Engineer: The target is cell division protein SepF from an unclassified Methanobrevibacter: MITPEQSFYEIVLIRPKTLDDINYMVDQILEEKNPIIVDLSFLEKESEANFKLAGDKIRQMRTKYGAQALLLTRSEDKNLIILSPRKVKLVNKG

The starting minibinder is: MSDEEMVELIVEFLKRRGLLEPDASGADERRVRRAARRLVRNFLEIARELGLEDASIRLKEVRRR

In silico complex, binder last:
């Protein structure tokens, strides 16, 4: 019997509301190596400080850890981005 | 699972969550598909480096209130 080679890579959607949610976002990229879809709309509307923190963490993950961040949709009620981990720091999107 | 199937899963997931409304513009959907295609490409590249030859995706929403 061939061992199942098929793995499901779980892509999580989260709309961060608290610092714990921001930490979860970071852990998914840095520790779990999972792509994640993040809706920053709550932080953007309700917590300027946490919105700035989330943005700083995303920039740090991009610059220090090779993660990718791509805008999906932005409107008054939605601010969706995709975060995608990079395992090898030598590969950058440019 | 093909890369096109993965892209459609992402798009449909976002639509089911109300995060990508089917509107008259069409521009948002095109942008989302482009970004999803990049995600899928990056995911397949990572999966290949991890030895996951038939990797597939599934989407999950994490609700934190």
């Amino acid at each position: 019997m061939i061992t199942p080679e098929q793995s499901f890579y779980e892509i999580v959607l989260i709309r961060p509301k608290t610092l714990d949610d921001i930490n979860y976002m970071v852990d998914q990229i840095l520790e779990e190596k999972n792509p994640i879809i993040v809706d920053l709309s709550f932080l953007e509307k309700e917590s300027e400080a946490n919105f700035k923190l989330a943005g700083d963490k995303i920039r740090q993950m991009r610059t220090k850890y090779g993660a990718q961040a791509l805008l999906l949709t932005r409107s008054e009620d939605k601010n969706l981005i995709i975060l995608s981990p990079r395992k090898v720091k030598l590969v950058n999107k440019g | 699972m093909s890369d096109e199937e993965m892209v459609e899963l992402i798009v449909e997931f976002l639509k089911r969550r109300g995060l990508l409304e089917p509107d008259a513009s069409g521009a948002d959907e095109r942008r989302v598909r482009r970004a999803a295609r990049r995600l899928v490409r990056n995911f397949l590249e990572i999966a290949r480096e991890l030895g996951l030859e038939d990797a597939s995706i599934r989407l999950k929403e994490v609700r934190r209130r």

Analyst: All structures and binding effects here are model predictions, and experiments might show otherwise.

Engineer: Binder E61, on the strand, rests against target L13. What does E61->V do?

Analyst: It is predicted to bind worse, and no reliable pose emerges. Valine usually suits strands, so the contacts leave this loss unexplained.

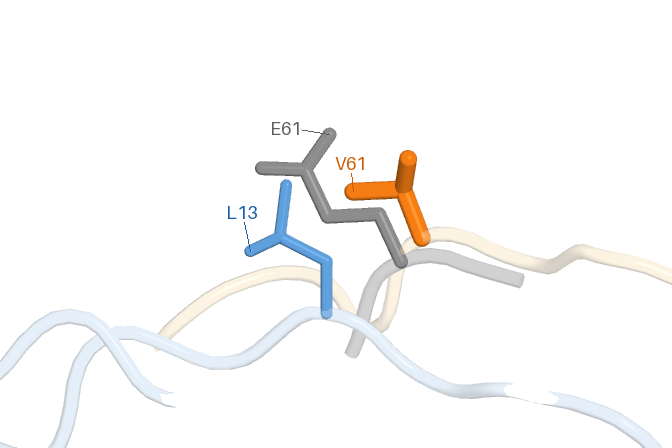
E61->V beside target L13, with the old side chain gray, the new one orange and target residues blue. In every panel, a dashed line is a polar contact in that particular model; only those that persist from model to model count as bonds in the text.

Engineer: Binder L52 sits in a loop without steady target contact. What about L52->R?

Analyst: The calculation tolerates it. Arginine lies against target Y9 and hydrogen-bonds to it, but with no net benefit, so the starting design remains the running best.

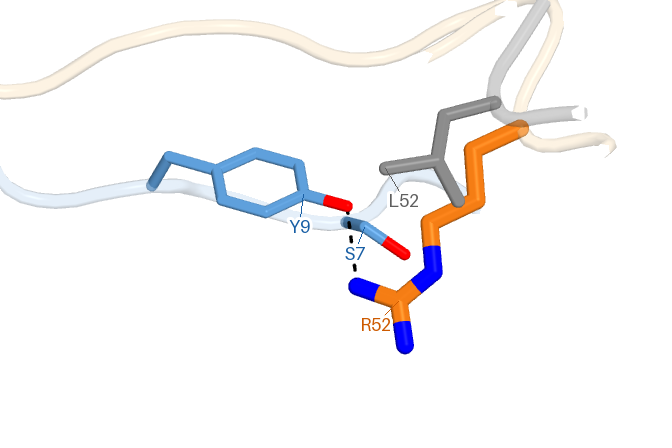
L52->R with target S7 and Y9.

Engineer: In helix 2, binder R31 only grazes target L71 and L72. And R31->Q?

Analyst: The modelled interaction is essentially unchanged, and R31 stays. Glutamine grazes the same leucines, suggesting the charge matters little.

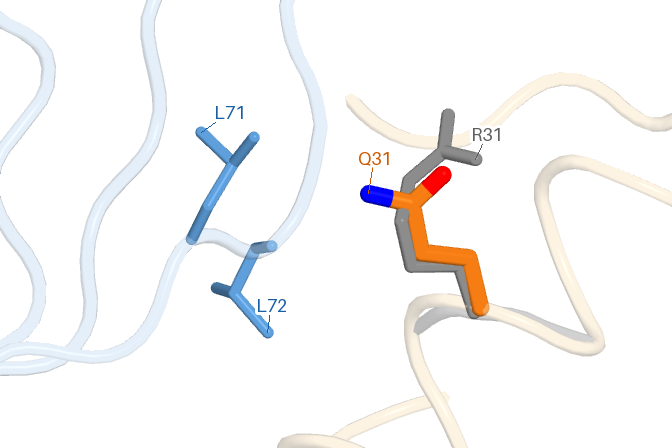
R31->Q with target L71 and L72.

Engineer: Nearby, binder D28 brushes target L72 and T73. How does D28->H fare?

Analyst: It is predicted to be neutral and is not kept. Histidine settles against target T73, which also gains contacts with binder L19 and E21, but these apparently add little.

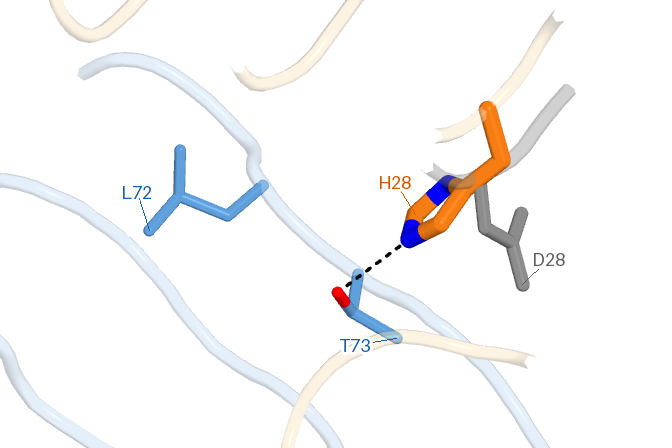
D28->H with target L72 and T73.

Engineer: On the strand, binder L59 presses against target I11. What happens with L59->E?

Analyst: The modelled interaction gets weaker, with no dependable placement of the binder. Putting a charge against a hydrophobic side chain probably costs too much.

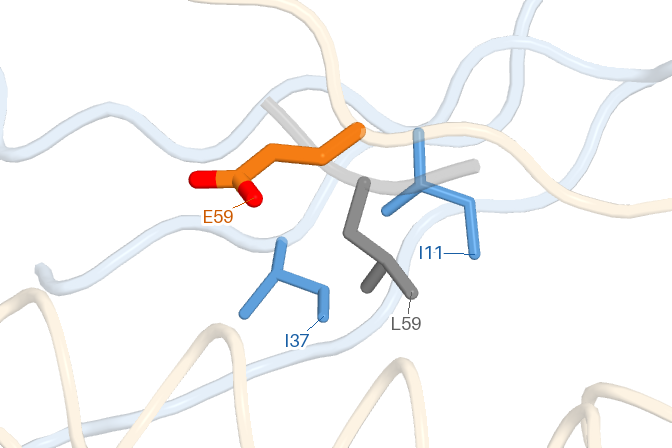
L59->E with target I11 and I37.

Engineer: Binder L19, in a loop, contacts target L13 and L80. What about L19->I?

Analyst: The calculation disfavors it and cannot settle on a pose. Isoleucine is just as hydrophobic but branches nearer the backbone, so shape may matter here.

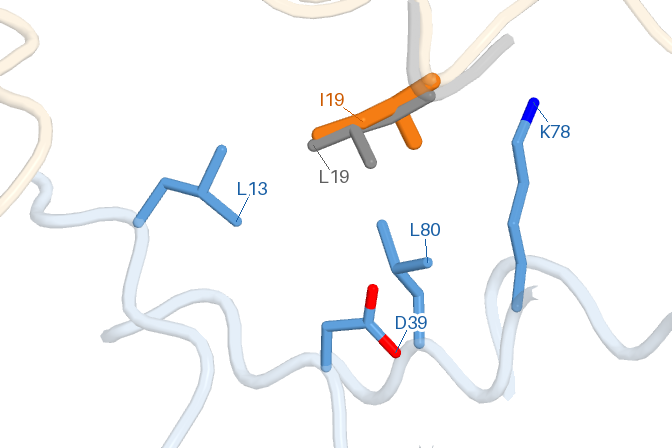
L19->I with target L13, D39, K78 and L80.

Engineer: Suppose L19->F comes with R58->H. Binder R58 makes backbone hydrogen bonds with target Y9 and I11.

Analyst: Together they give a predicted loss and an uncertain pose. The ring may fit poorly where leucine sat, but neither mutation can be blamed separately.

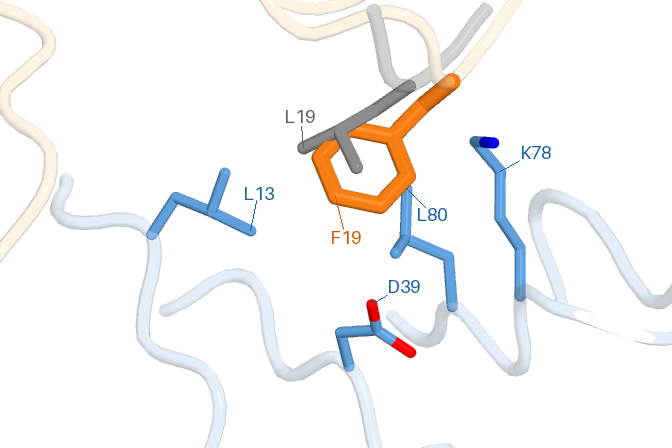
L19->F with target L13, D39, K78 and L80.

Engineer: Binder I46, in helix 2, touches target P85. What if I46->Q is paired with L52->R in the uncontacted loop position?

Analyst: The pair is predicted to be advantageous and becomes the running best. Q46 hydrogen-bonds to the backbone of target R86 and V88 and lies against K87 and V88, while R52 meets target L90. Binder N42 loses its hydrogen bond to target S84. Since L52->R alone was neutral, glutamine's bonding to this loop likely matters, perhaps with help from R52.

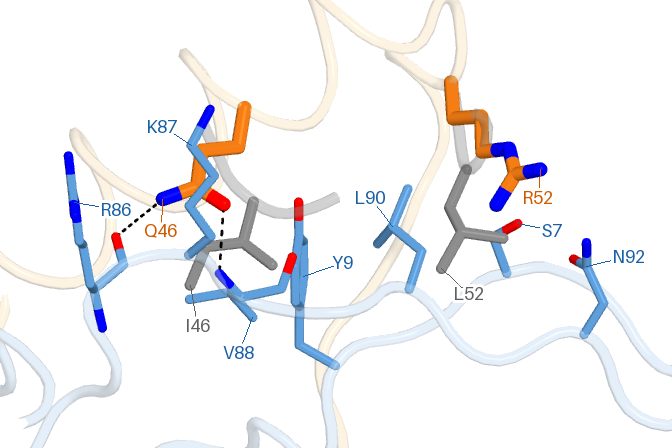
I46->Q and L52->R with target S7, Y9, R86, K87, V88, L90 and N92.

Engineer: In that design, binder L19 touches target L13, K78 and L80. What does L19->Q do?

Analyst: It is predicted to be damaging, leaving no trustworthy pose. A polar amide is probably a poor partner for the two target leucines.

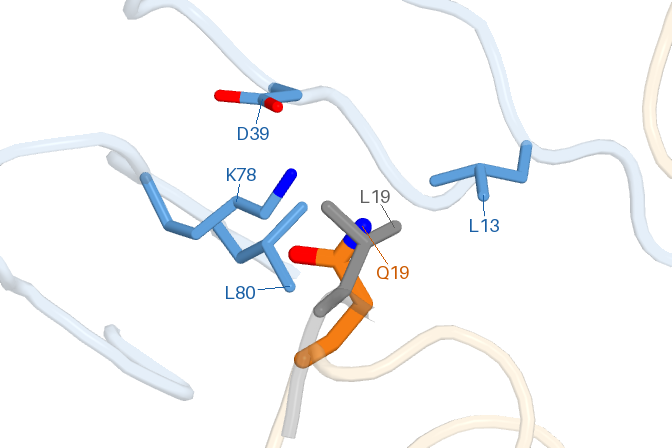
L19->Q with target L13, D39, K78 and L80.

Engineer: Consider Q46->I with K60->V. Binder Q46 bonds to the target's loop, while strand residue K60 touches target V12, forms a salt bridge with E10 and pairs with the backbone of I11 and L13.

Analyst: This design is predicted to bind worse. I46 touches target P85 and K87 without glutamine's hydrogen bonds. V60 keeps the backbone pairing but loses the salt bridge and the V12 contact. Either mutation could contribute.

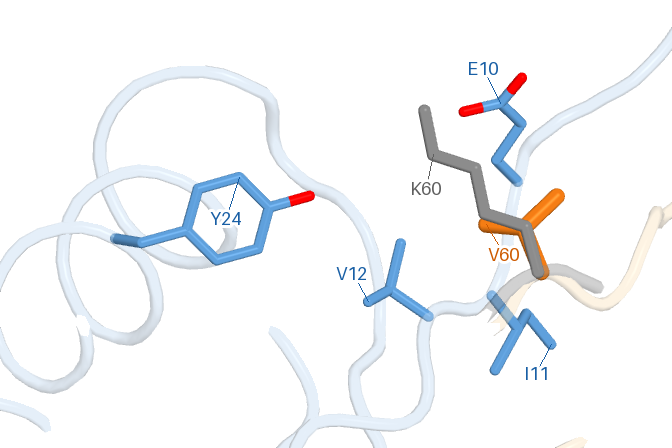
K60->V with target E10, I11, V12 and Y24.

Engineer: And Q46->M alone, at the residue bonded to target R86 and V88?

Analyst: That is a predicted loss. Methionine contacts target P85 and K87, as isoleucine did, and binder R52 leaves target L90. Both hydrophobic residues lack an amide, supporting the idea that this site rewards hydrogen bonding.

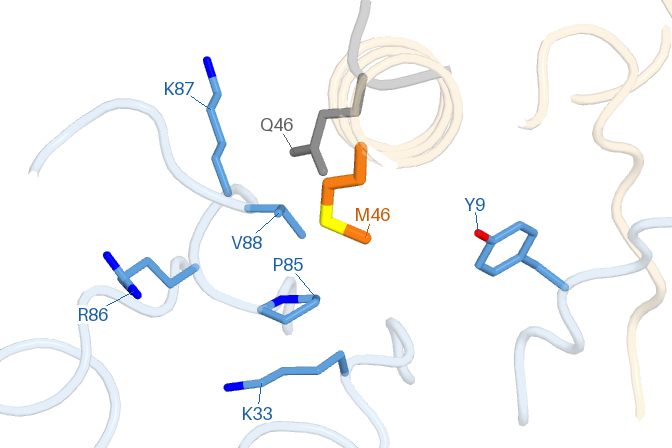
Q46->M with target Y9, K33, P85, R86, K87 and V88.

Engineer: What about L19->W, replacing the leucine against target L13, K78 and L80?

Analyst: The modelled interaction weakens, and the binder's placement becomes uncertain. Tryptophan may be too bulky. With every replacement faring worse, the site seems to need leucine's shape as well as its hydrophobicity.

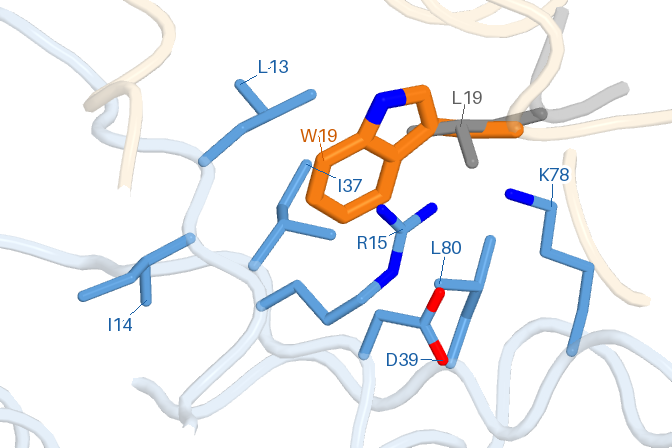
L19->W with target L13, I14, R15, I37, D39, K78 and L80.

Engineer: In helix 1, binder I10 leans on target I11. How does I10->A fare?

Analyst: The predicted loss is large, with no convincing pose. Alanine probably leaves a gap against target I11 and may also loosen the binder's core.

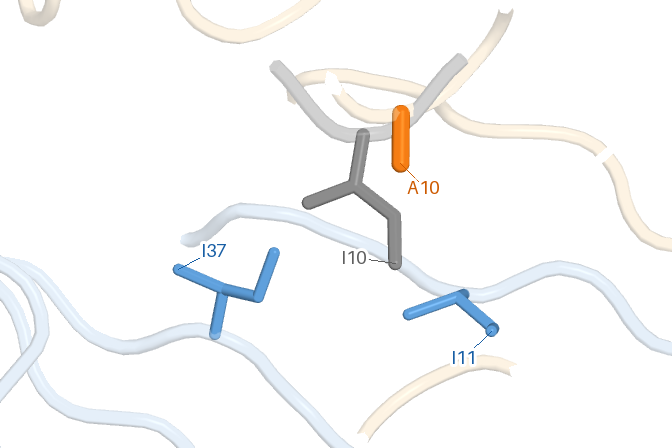
I10->A with target I11 and I37.

Engineer: On the strand, binder S56 makes a backbone hydrogen bond with target Y9. What does S56->G do?

Analyst: The modelled interaction gets much stronger, making this the running best. G56 pairs with the backbone of both target S7 and Y9, and binder R58 gains a salt bridge to target E10. Glycine's flexibility may ease the pairing, though serine made both bonds in the starting design, so contacts explain only part of this.

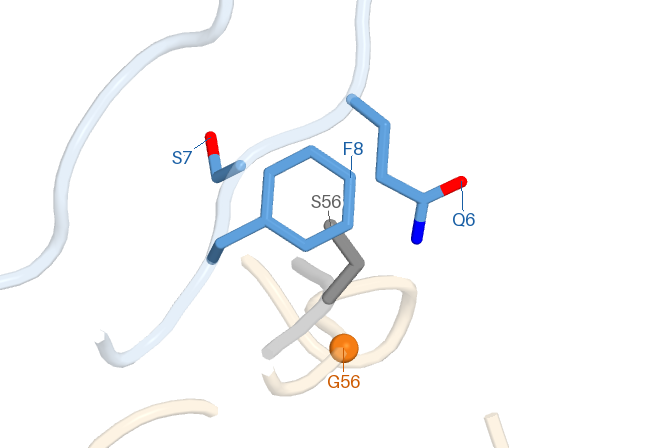
S56->G with target Q6, S7 and F8.

Engineer: With binder G56 paired to target S7 and Y9, what about G56->L?

Analyst: The calculation strongly disfavors it. Leucine keeps the pairing and even adds contacts with target Q6 and F8. Since glycine beats both serine and leucine, a side chain here may strain the backbone.

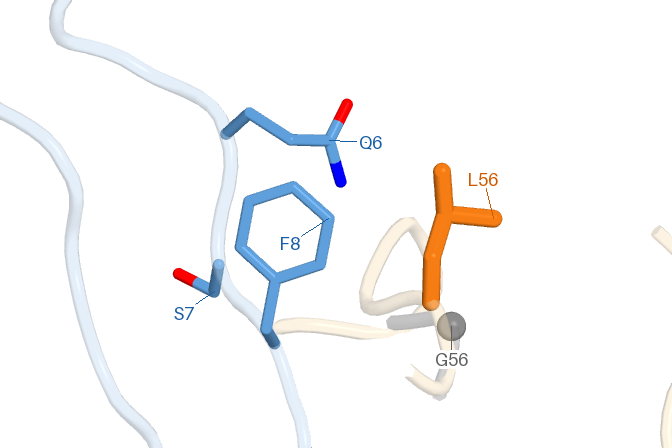
G56->L with target Q6, S7 and F8.

Engineer: In helix 2, binder F43 touches target Y9, I11, P35 and V88, and its backbone hydrogen-bonds to Y9. And F43->L?

Analyst: It is predicted to bind better and is carried forward. Leucine keeps the hydrogen bond and the Y9 and V88 contacts, while binder L39 now reaches target P35 and binder R31 rests on target L72. The smaller side chain may let the helix settle more comfortably.

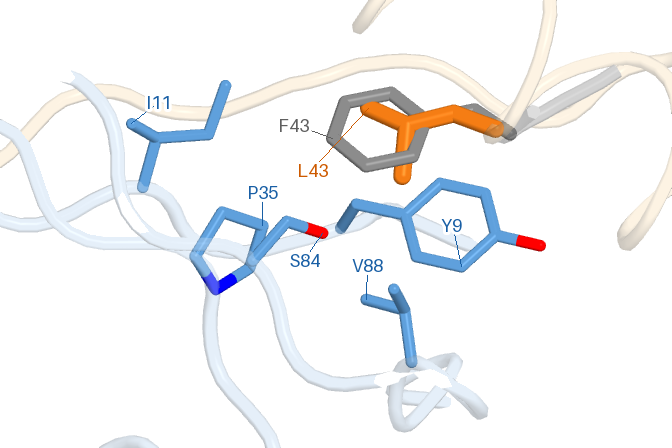
F43->L with target Y9, I11, P35, S84 and V88.

Engineer: Which design is best overall?

Analyst: The one carrying F43->L, I46->Q, L52->R and S56->G. It has a confidently modelled interface and is predicted to bind far better than the start: MSDEEMVELIVEFLKRRGLLEPDASGADERRVRRAARRLVRNLLEQARELGREDAGIRLKEVRRR

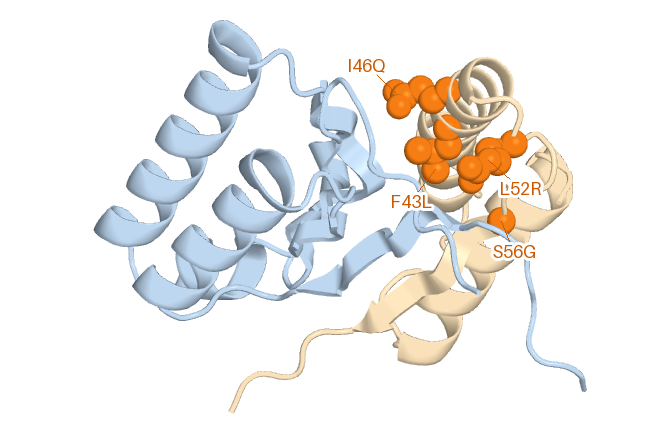
The final complex, with the target pale blue, the binder pale orange and side chains that differ from the start as orange spheres.

Engineer: What does this target want from a binder?

Analyst: The predictions favor a strand, binder residues 56 to 62, pairing with the target's backbone from S7 to L13, with glycine at 56 and glutamate retained at 61. They favor hydrophobic side chains at binder I10 and L59 against target I11, and specifically leucine at 19 against target L13. Helix 2 covers target P35, L70, L72 and I82, and does best with leucine at 43 beside target Y9 and glutamine at 46 bonding to the backbone of target R86 and V88, accompanied by R52.

They disfavor a charge at binder position 59, shrinking 10 to alanine, reshaping 19, a hydrophobic residue at 46 and bulk at 56. Extra contacts alone, as at 28 or 56, do not ensure a predicted gain.